Side chain by side chain: a minibinder for UPF0250 protein CBE42_06990

The target is UPF0250 protein CBE42_06990, from Gammaproteobacteria: MNTENESLIDFPCDFPIKVIGKSDSDIDEHVVGILLKYVSTIYEGAVRSRRSKNGNYVALTITIKVTSQTQLDQIYQALGASDRVVMIL

The starting design is an 89-residue helical minibinder: DFYKLLEKMLYFIRFLLKNKKKLSEKQIKDLKRYEKFFKELIKKLPKDEKKEEKYIKKAEEEYDFNPIEFQRVVASSFGSKKYYYFLKQ

The site spans the target's strands, including Ile20, Tyr57, Val86 and Met87, a helix bearing Asp73 and Tyr76, and a polar loop from Ser52 to Asn56. Every structure and binding effect here comes from computation, with no experiment behind it. Each candidate makes substitutions in the baseline, the best binder so far.

If Glu49 to Asp is introduced in the binder's third helix, the predicted verdict is no real change. Glutamate touches the target's Asn56 and makes a backbone hydrogen bond with Tyr57. The shorter aspartate keeps only the Asn56 contact, apparently at little cost in this setting.

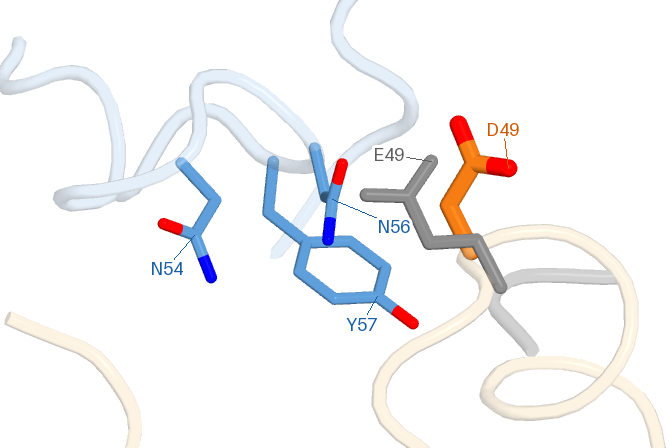
Glu49 to Asp, with the old side chain in gray, the new one in orange and the target's Asn54, Asn56 and Tyr57 in blue. The close-ups each come from a single predicted structure, whose polar contacts are dashed; the text follows the consensus of the predictions, so the two can differ.

Applied at the binder's N-terminus, Asp1 to Glu is predicted to be neutral for binding. Aspartate grazes the target's Arg51, Ser52 and Lys53, while the longer glutamate rests against Arg50. An acid suits these basic neighbors, but no salt bridge appears, and the baseline stays.

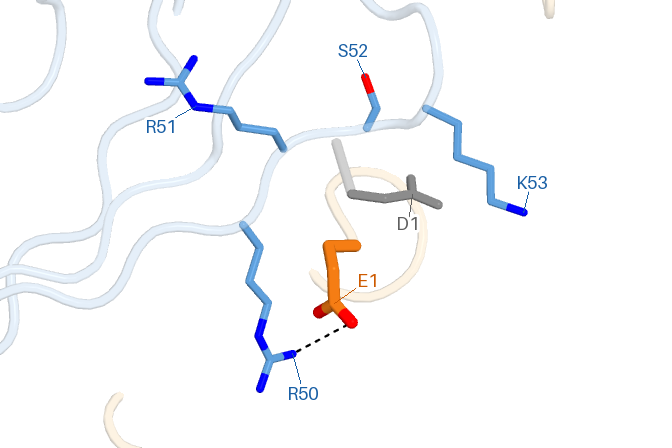
Asp1 to Glu beside the target's Arg50, Arg51, Ser52 and Lys53.

Pairing Glu53 to Ile with Glu60 to Gln in the third helix favors binding in the model. Position 53 trades a salt bridge with the target's Lys22 for nonpolar contact with Val86. Position 60, previously only brushing the target, now hydrogen bonds to its Val86 backbone and lies against Met87. The binder's Glu49 also gains hydrogen bonds to the target's Ser52 and the backbone of Lys53 and Asn54. Uncharged side chains plausibly suit this hydrophobic stretch, though neither substitution can be credited alone. Both enter the baseline.

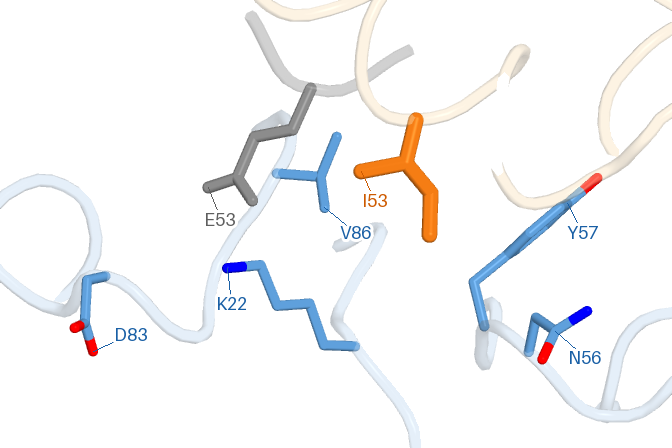
Glu53 to Ile among the target's Lys22, Asn56, Tyr57, Asp83 and Val86.

Against the new baseline, the Phe2 to Met candidate roughly ties on predicted affinity. In the binder's opening loop, phenylalanine covers the target's Ile20 and Met87, whereas flexible methionine settles against Tyr57. The binder's Leu5 picks up Ile20, which may compensate. Phenylalanine stays.

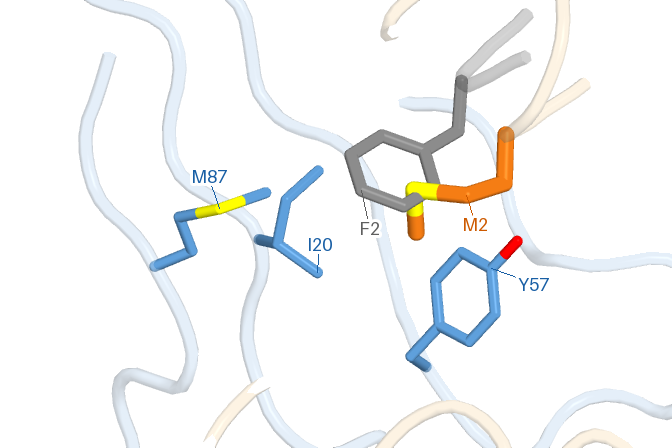
Phe2 to Met near the target's Ile20, Tyr57 and Met87.

If Ile56 to Tyr is made in the third helix, the computed verdict is severe impairment. Both side chains touch the target's Val86 and Met87, but with tyrosine the binder shifts, and its Glu49 loses hydrogen bonds to the target's Ser52, Lys53 and Asn54. The ring probably needs more room than this spot offers.

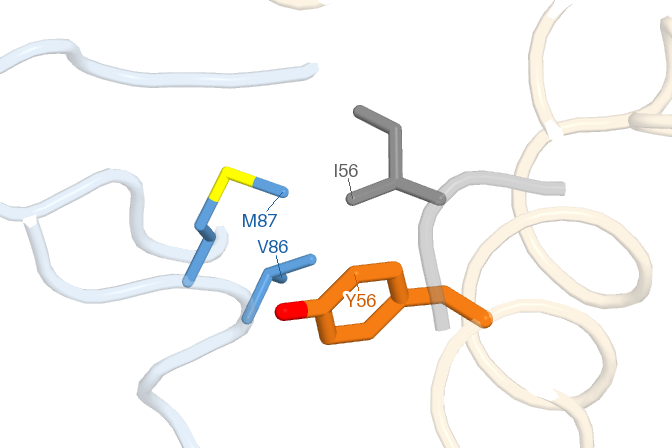
Ile56 to Tyr against the target's Val86 and Met87.

In the loop before the fourth helix, Phe65 to Val is predicted to be highly detrimental. Phenylalanine reaches the target's Met87 and Leu89, while valine makes no lasting contact. The binder's Glu49 also loses its bonds to the target's Ser52 and Lys53. Hydrophobic character alone seems insufficient here without the ring's reach.

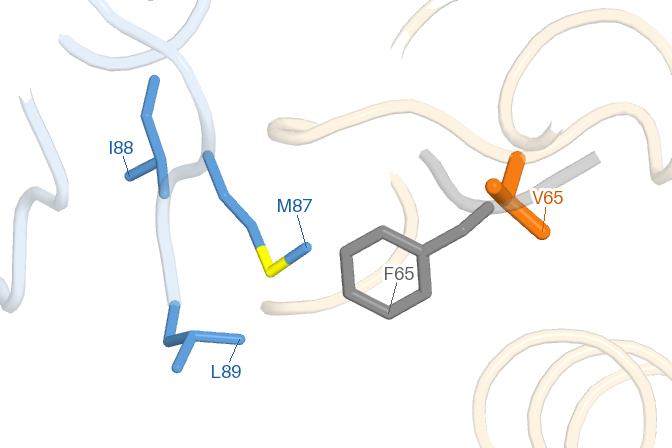
Phe65 to Val near the target's Met87, Ile88 and Leu89.

Glu52 to Asp, in the third helix, has an essentially neutral influence on modelled binding. Glutamate both touches the target's Tyr57 and hydrogen bonds to it. Aspartate keeps the contact but drops the bond, suggesting that this bond contributes little on balance. The baseline is unchanged.

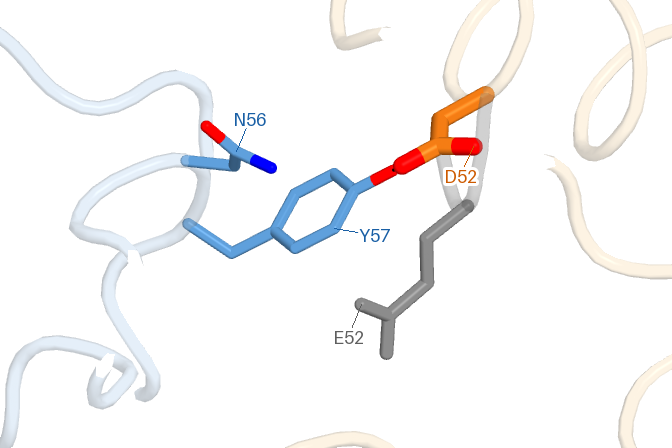
Glu52 to Asp beside the target's Asn56 and Tyr57.

Compared with the baseline, Phe2 to Tyr loses on predicted affinity. The ring still meets the target's Ile20 but exchanges Met87 for Tyr57. Methionine also gives up Met87 without penalty, so that loss alone is a poor explanation. The added hydroxyl may be awkward on this largely nonpolar surface.

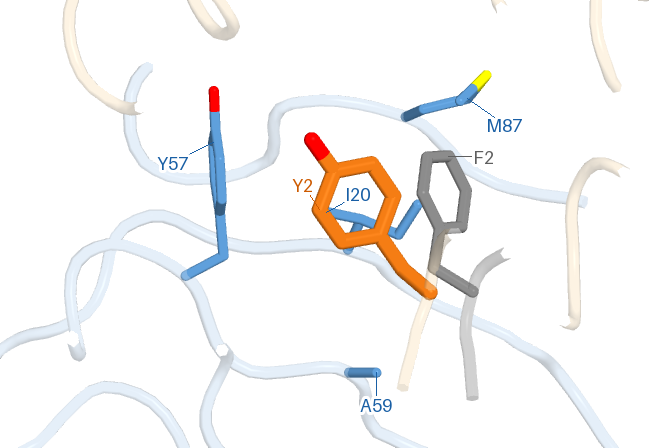
Phe2 to Tyr with the target's Ile20, Tyr57, Ala59 and Met87.

With Gln71 to Ile in the fourth helix, the predicted verdict is impairment. Glutamine touches the target's Phe15, and isoleucine adds Tyr76 and Leu89. Far away, however, the binder's Glu49 loses hydrogen bonds to the target's Ser52 and Asn56 backbone. A local hydrophobic gain may come at the expense of the overall fit.

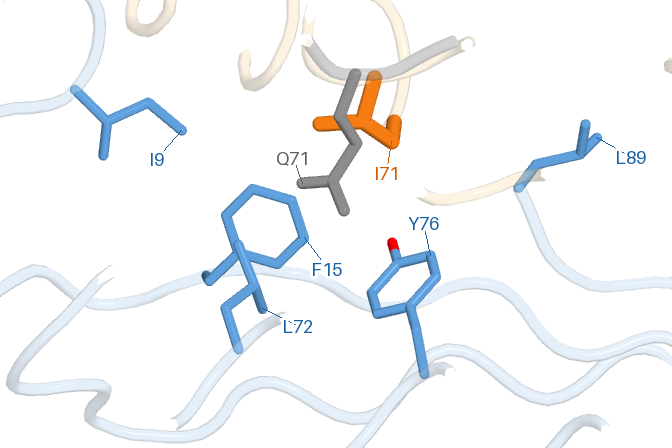
Gln71 to Ile among the target's Ile9, Phe15, Leu72, Tyr76 and Leu89.

Applied together, Phe2 to Val and Gln71 to Trp are predicted to be detrimental. Valine leaves the target's Ile20 and Met87 for Tyr57, while tryptophan keeps Phe15 and adds Tyr76. The binder's Lys57 also slips off the target's Val86, and its Phe65 off Leu89. Either substitution could be responsible, and neither is kept.

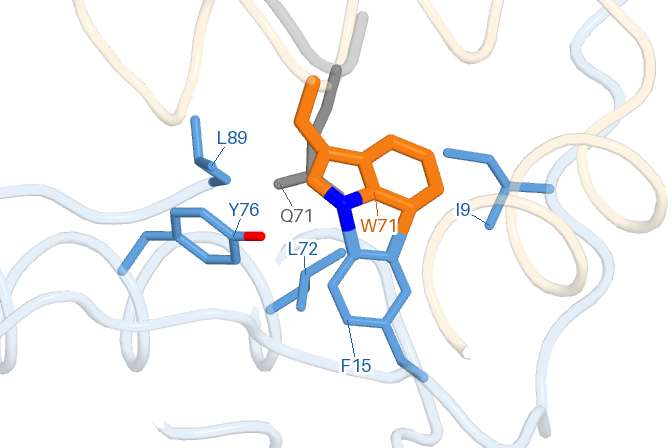
Gln71 to Trp among the target's Ile9, Phe15, Leu72, Tyr76 and Leu89.

Back in the third helix, Glu52 to Gln favors binding in the model. The amide retains the hydrogen bond to the target's Tyr57, though the accompanying packing is lost. Elsewhere, the binder's Ile68 reaches the target's Gln77, and its Gln71 leaves Phe15 to touch Leu72 and bond with Asp73. Since aspartate only ties, shedding the negative charge may be what helps. Gln52 joins the baseline.

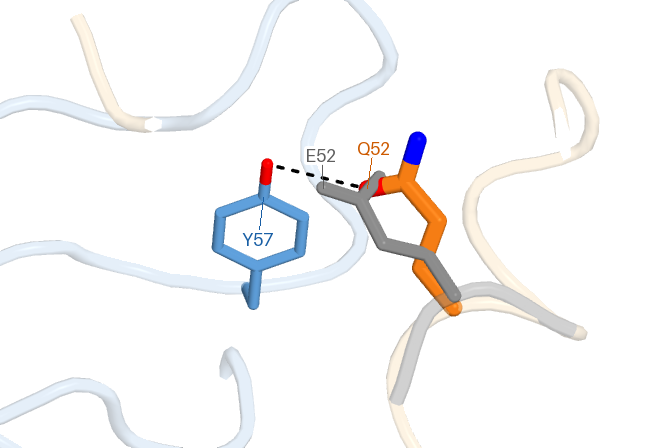
Glu52 to Gln next to the target's Tyr57.

Against this baseline, the Ala75 to Val candidate loses on computed affinity. Alanine, in the fourth helix, touches the target's Ile9, and valine adds Leu8. But the binder's Gln71 loses the target's Leu72 and Asp73, and its Phe38 loses Leu89. The branched side chain may nudge the helix out of place.

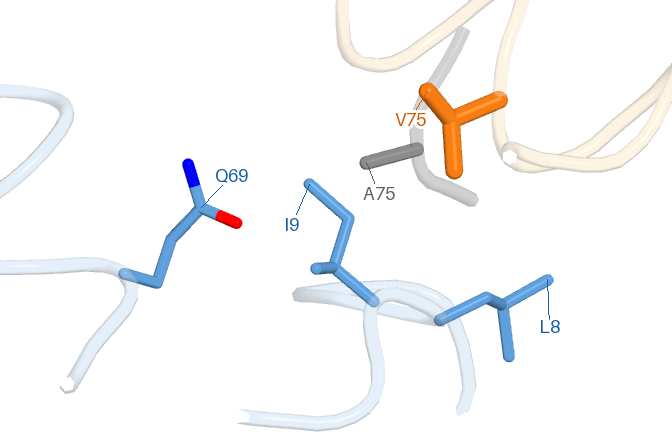
Ala75 to Val near the target's Leu8, Ile9 and Gln69.

If Leu6 to Pro is introduced in the first helix, the predicted verdict is improvement. Neither residue holds a contact with the target. The nearby binder residue Tyr3, however, now lies against the target's Ile20 and Arg50 and hydrogen bonds to the Arg50 backbone, while a few contacts elsewhere lapse. Proline restricts the backbone and may redirect the N-terminal segment toward the target's strands. Pro6 is carried forward.

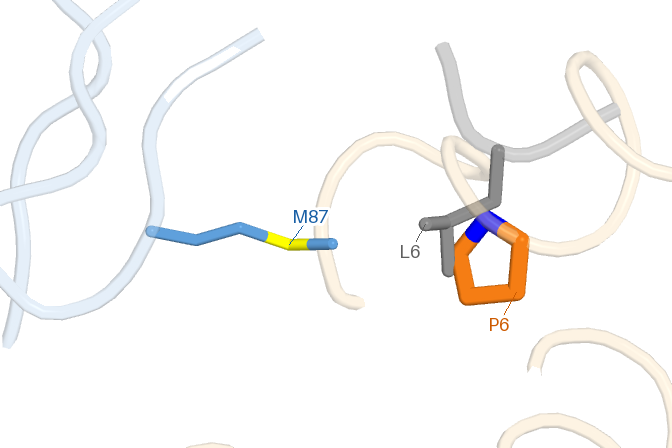
Leu6 to Pro, shown with the target's Met87.

Early in the fourth helix, Pro67 to Trp is predicted to be strongly detrimental. Proline nestles against the target's Tyr76 and Ile88. With tryptophan, the model cannot place the binder reliably, so new contacts cannot be read. Excess bulk or the loss of proline's rigidity are both plausible causes.

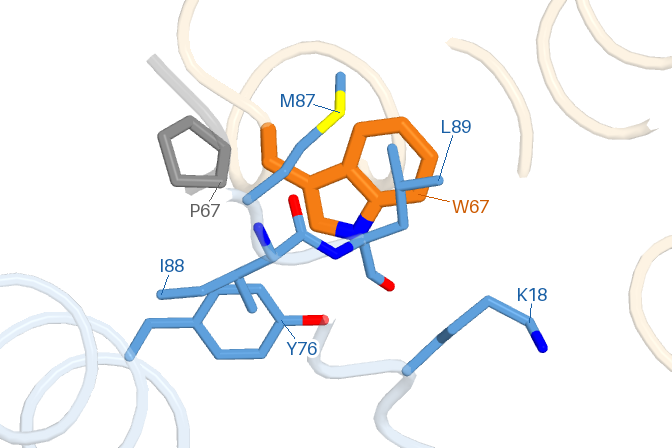
Pro67 to Trp, laid onto the earlier pose, with the target's Lys18, Tyr76, Met87, Ile88 and Leu89.

Glu49 to Asp, made on the current baseline, strongly disfavors modelled binding. Glutamate now hydrogen bonds to the target's Ser52 and the backbone of Lys53, Asn54 and Asn56, and touches Tyr57. Aspartate, one carbon shorter, retains only contact with Asn56. The same substitution is neutral in the starting design, probably because that network has not yet formed there.

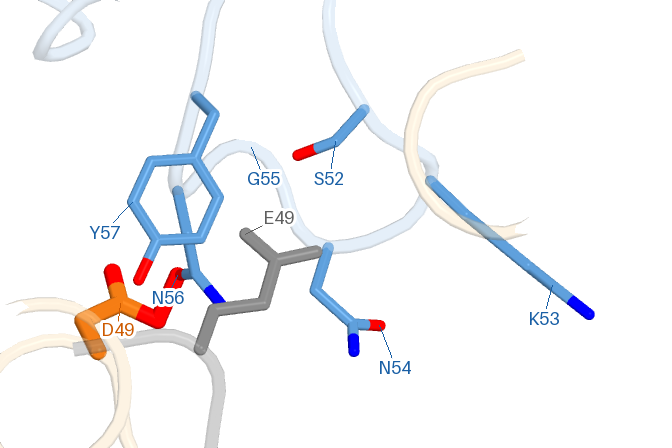
Glu49 to Asp beside the target's Ser52, Lys53, Asn54, Gly55, Asn56 and Tyr57.

Set against the baseline, Tyr84 to Lys in the fifth helix loses on predicted affinity. Tyrosine only skims the target's Leu89, whereas lysine touches Pro16, as does the binder's Leu87. These contacts do not explain the decline.

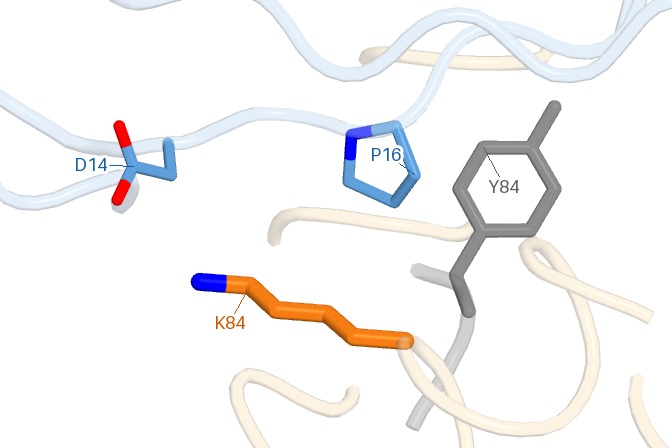
Tyr84 to Lys, with the old binder laid onto the new pose, near the target's Asp14 and Pro16.

The best design carries Leu6 to Pro, Glu52 to Gln, Glu53 to Ile and Glu60 to Gln, and its confidently modelled interface is predicted to bind far better than the starting one: DFYKLPEKMLYFIRFLLKNKKKLSEKQIKDLKRYEKFFKELIKKLPKDEKKQIKYIKKAQEEYDFNPIEFQRVVASSFGSKKYYYFLKQ

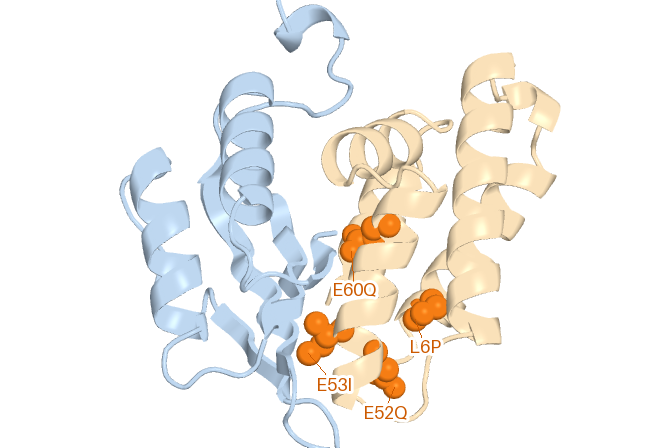
The final complex, with the target in pale blue, the binder in pale orange and the side chains that differ from the start as orange spheres.

For this target, the predictions favor well-fitted hydrophobic coverage of its Val86, Met87 and Leu89: a compact isoleucine at binder position 56, a far-reaching phenylalanine at 65, and Ile53 together with Gln60, which bonds to the target's backbone. On the polar side, they favor a full-length glutamate at binder position 49 for the target's Ser52 to Asn56 loop, and a neutral amide at 52 for its Tyr57. At the binder's N-terminus, phenylalanine or methionine serves at position 2, and Pro6 appears to help Tyr3 engage the target's strands.

Facing the target's helix and Ile9, the predictions favor keeping the binder's Pro67, Gln71 and Ala75. They argue against large rings at binder positions 56 and 67, tyrosine at 2, lysine at 84, shorter side chains at 49 and 65, and extra hydrophobic contact that costs hydrogen bonds elsewhere.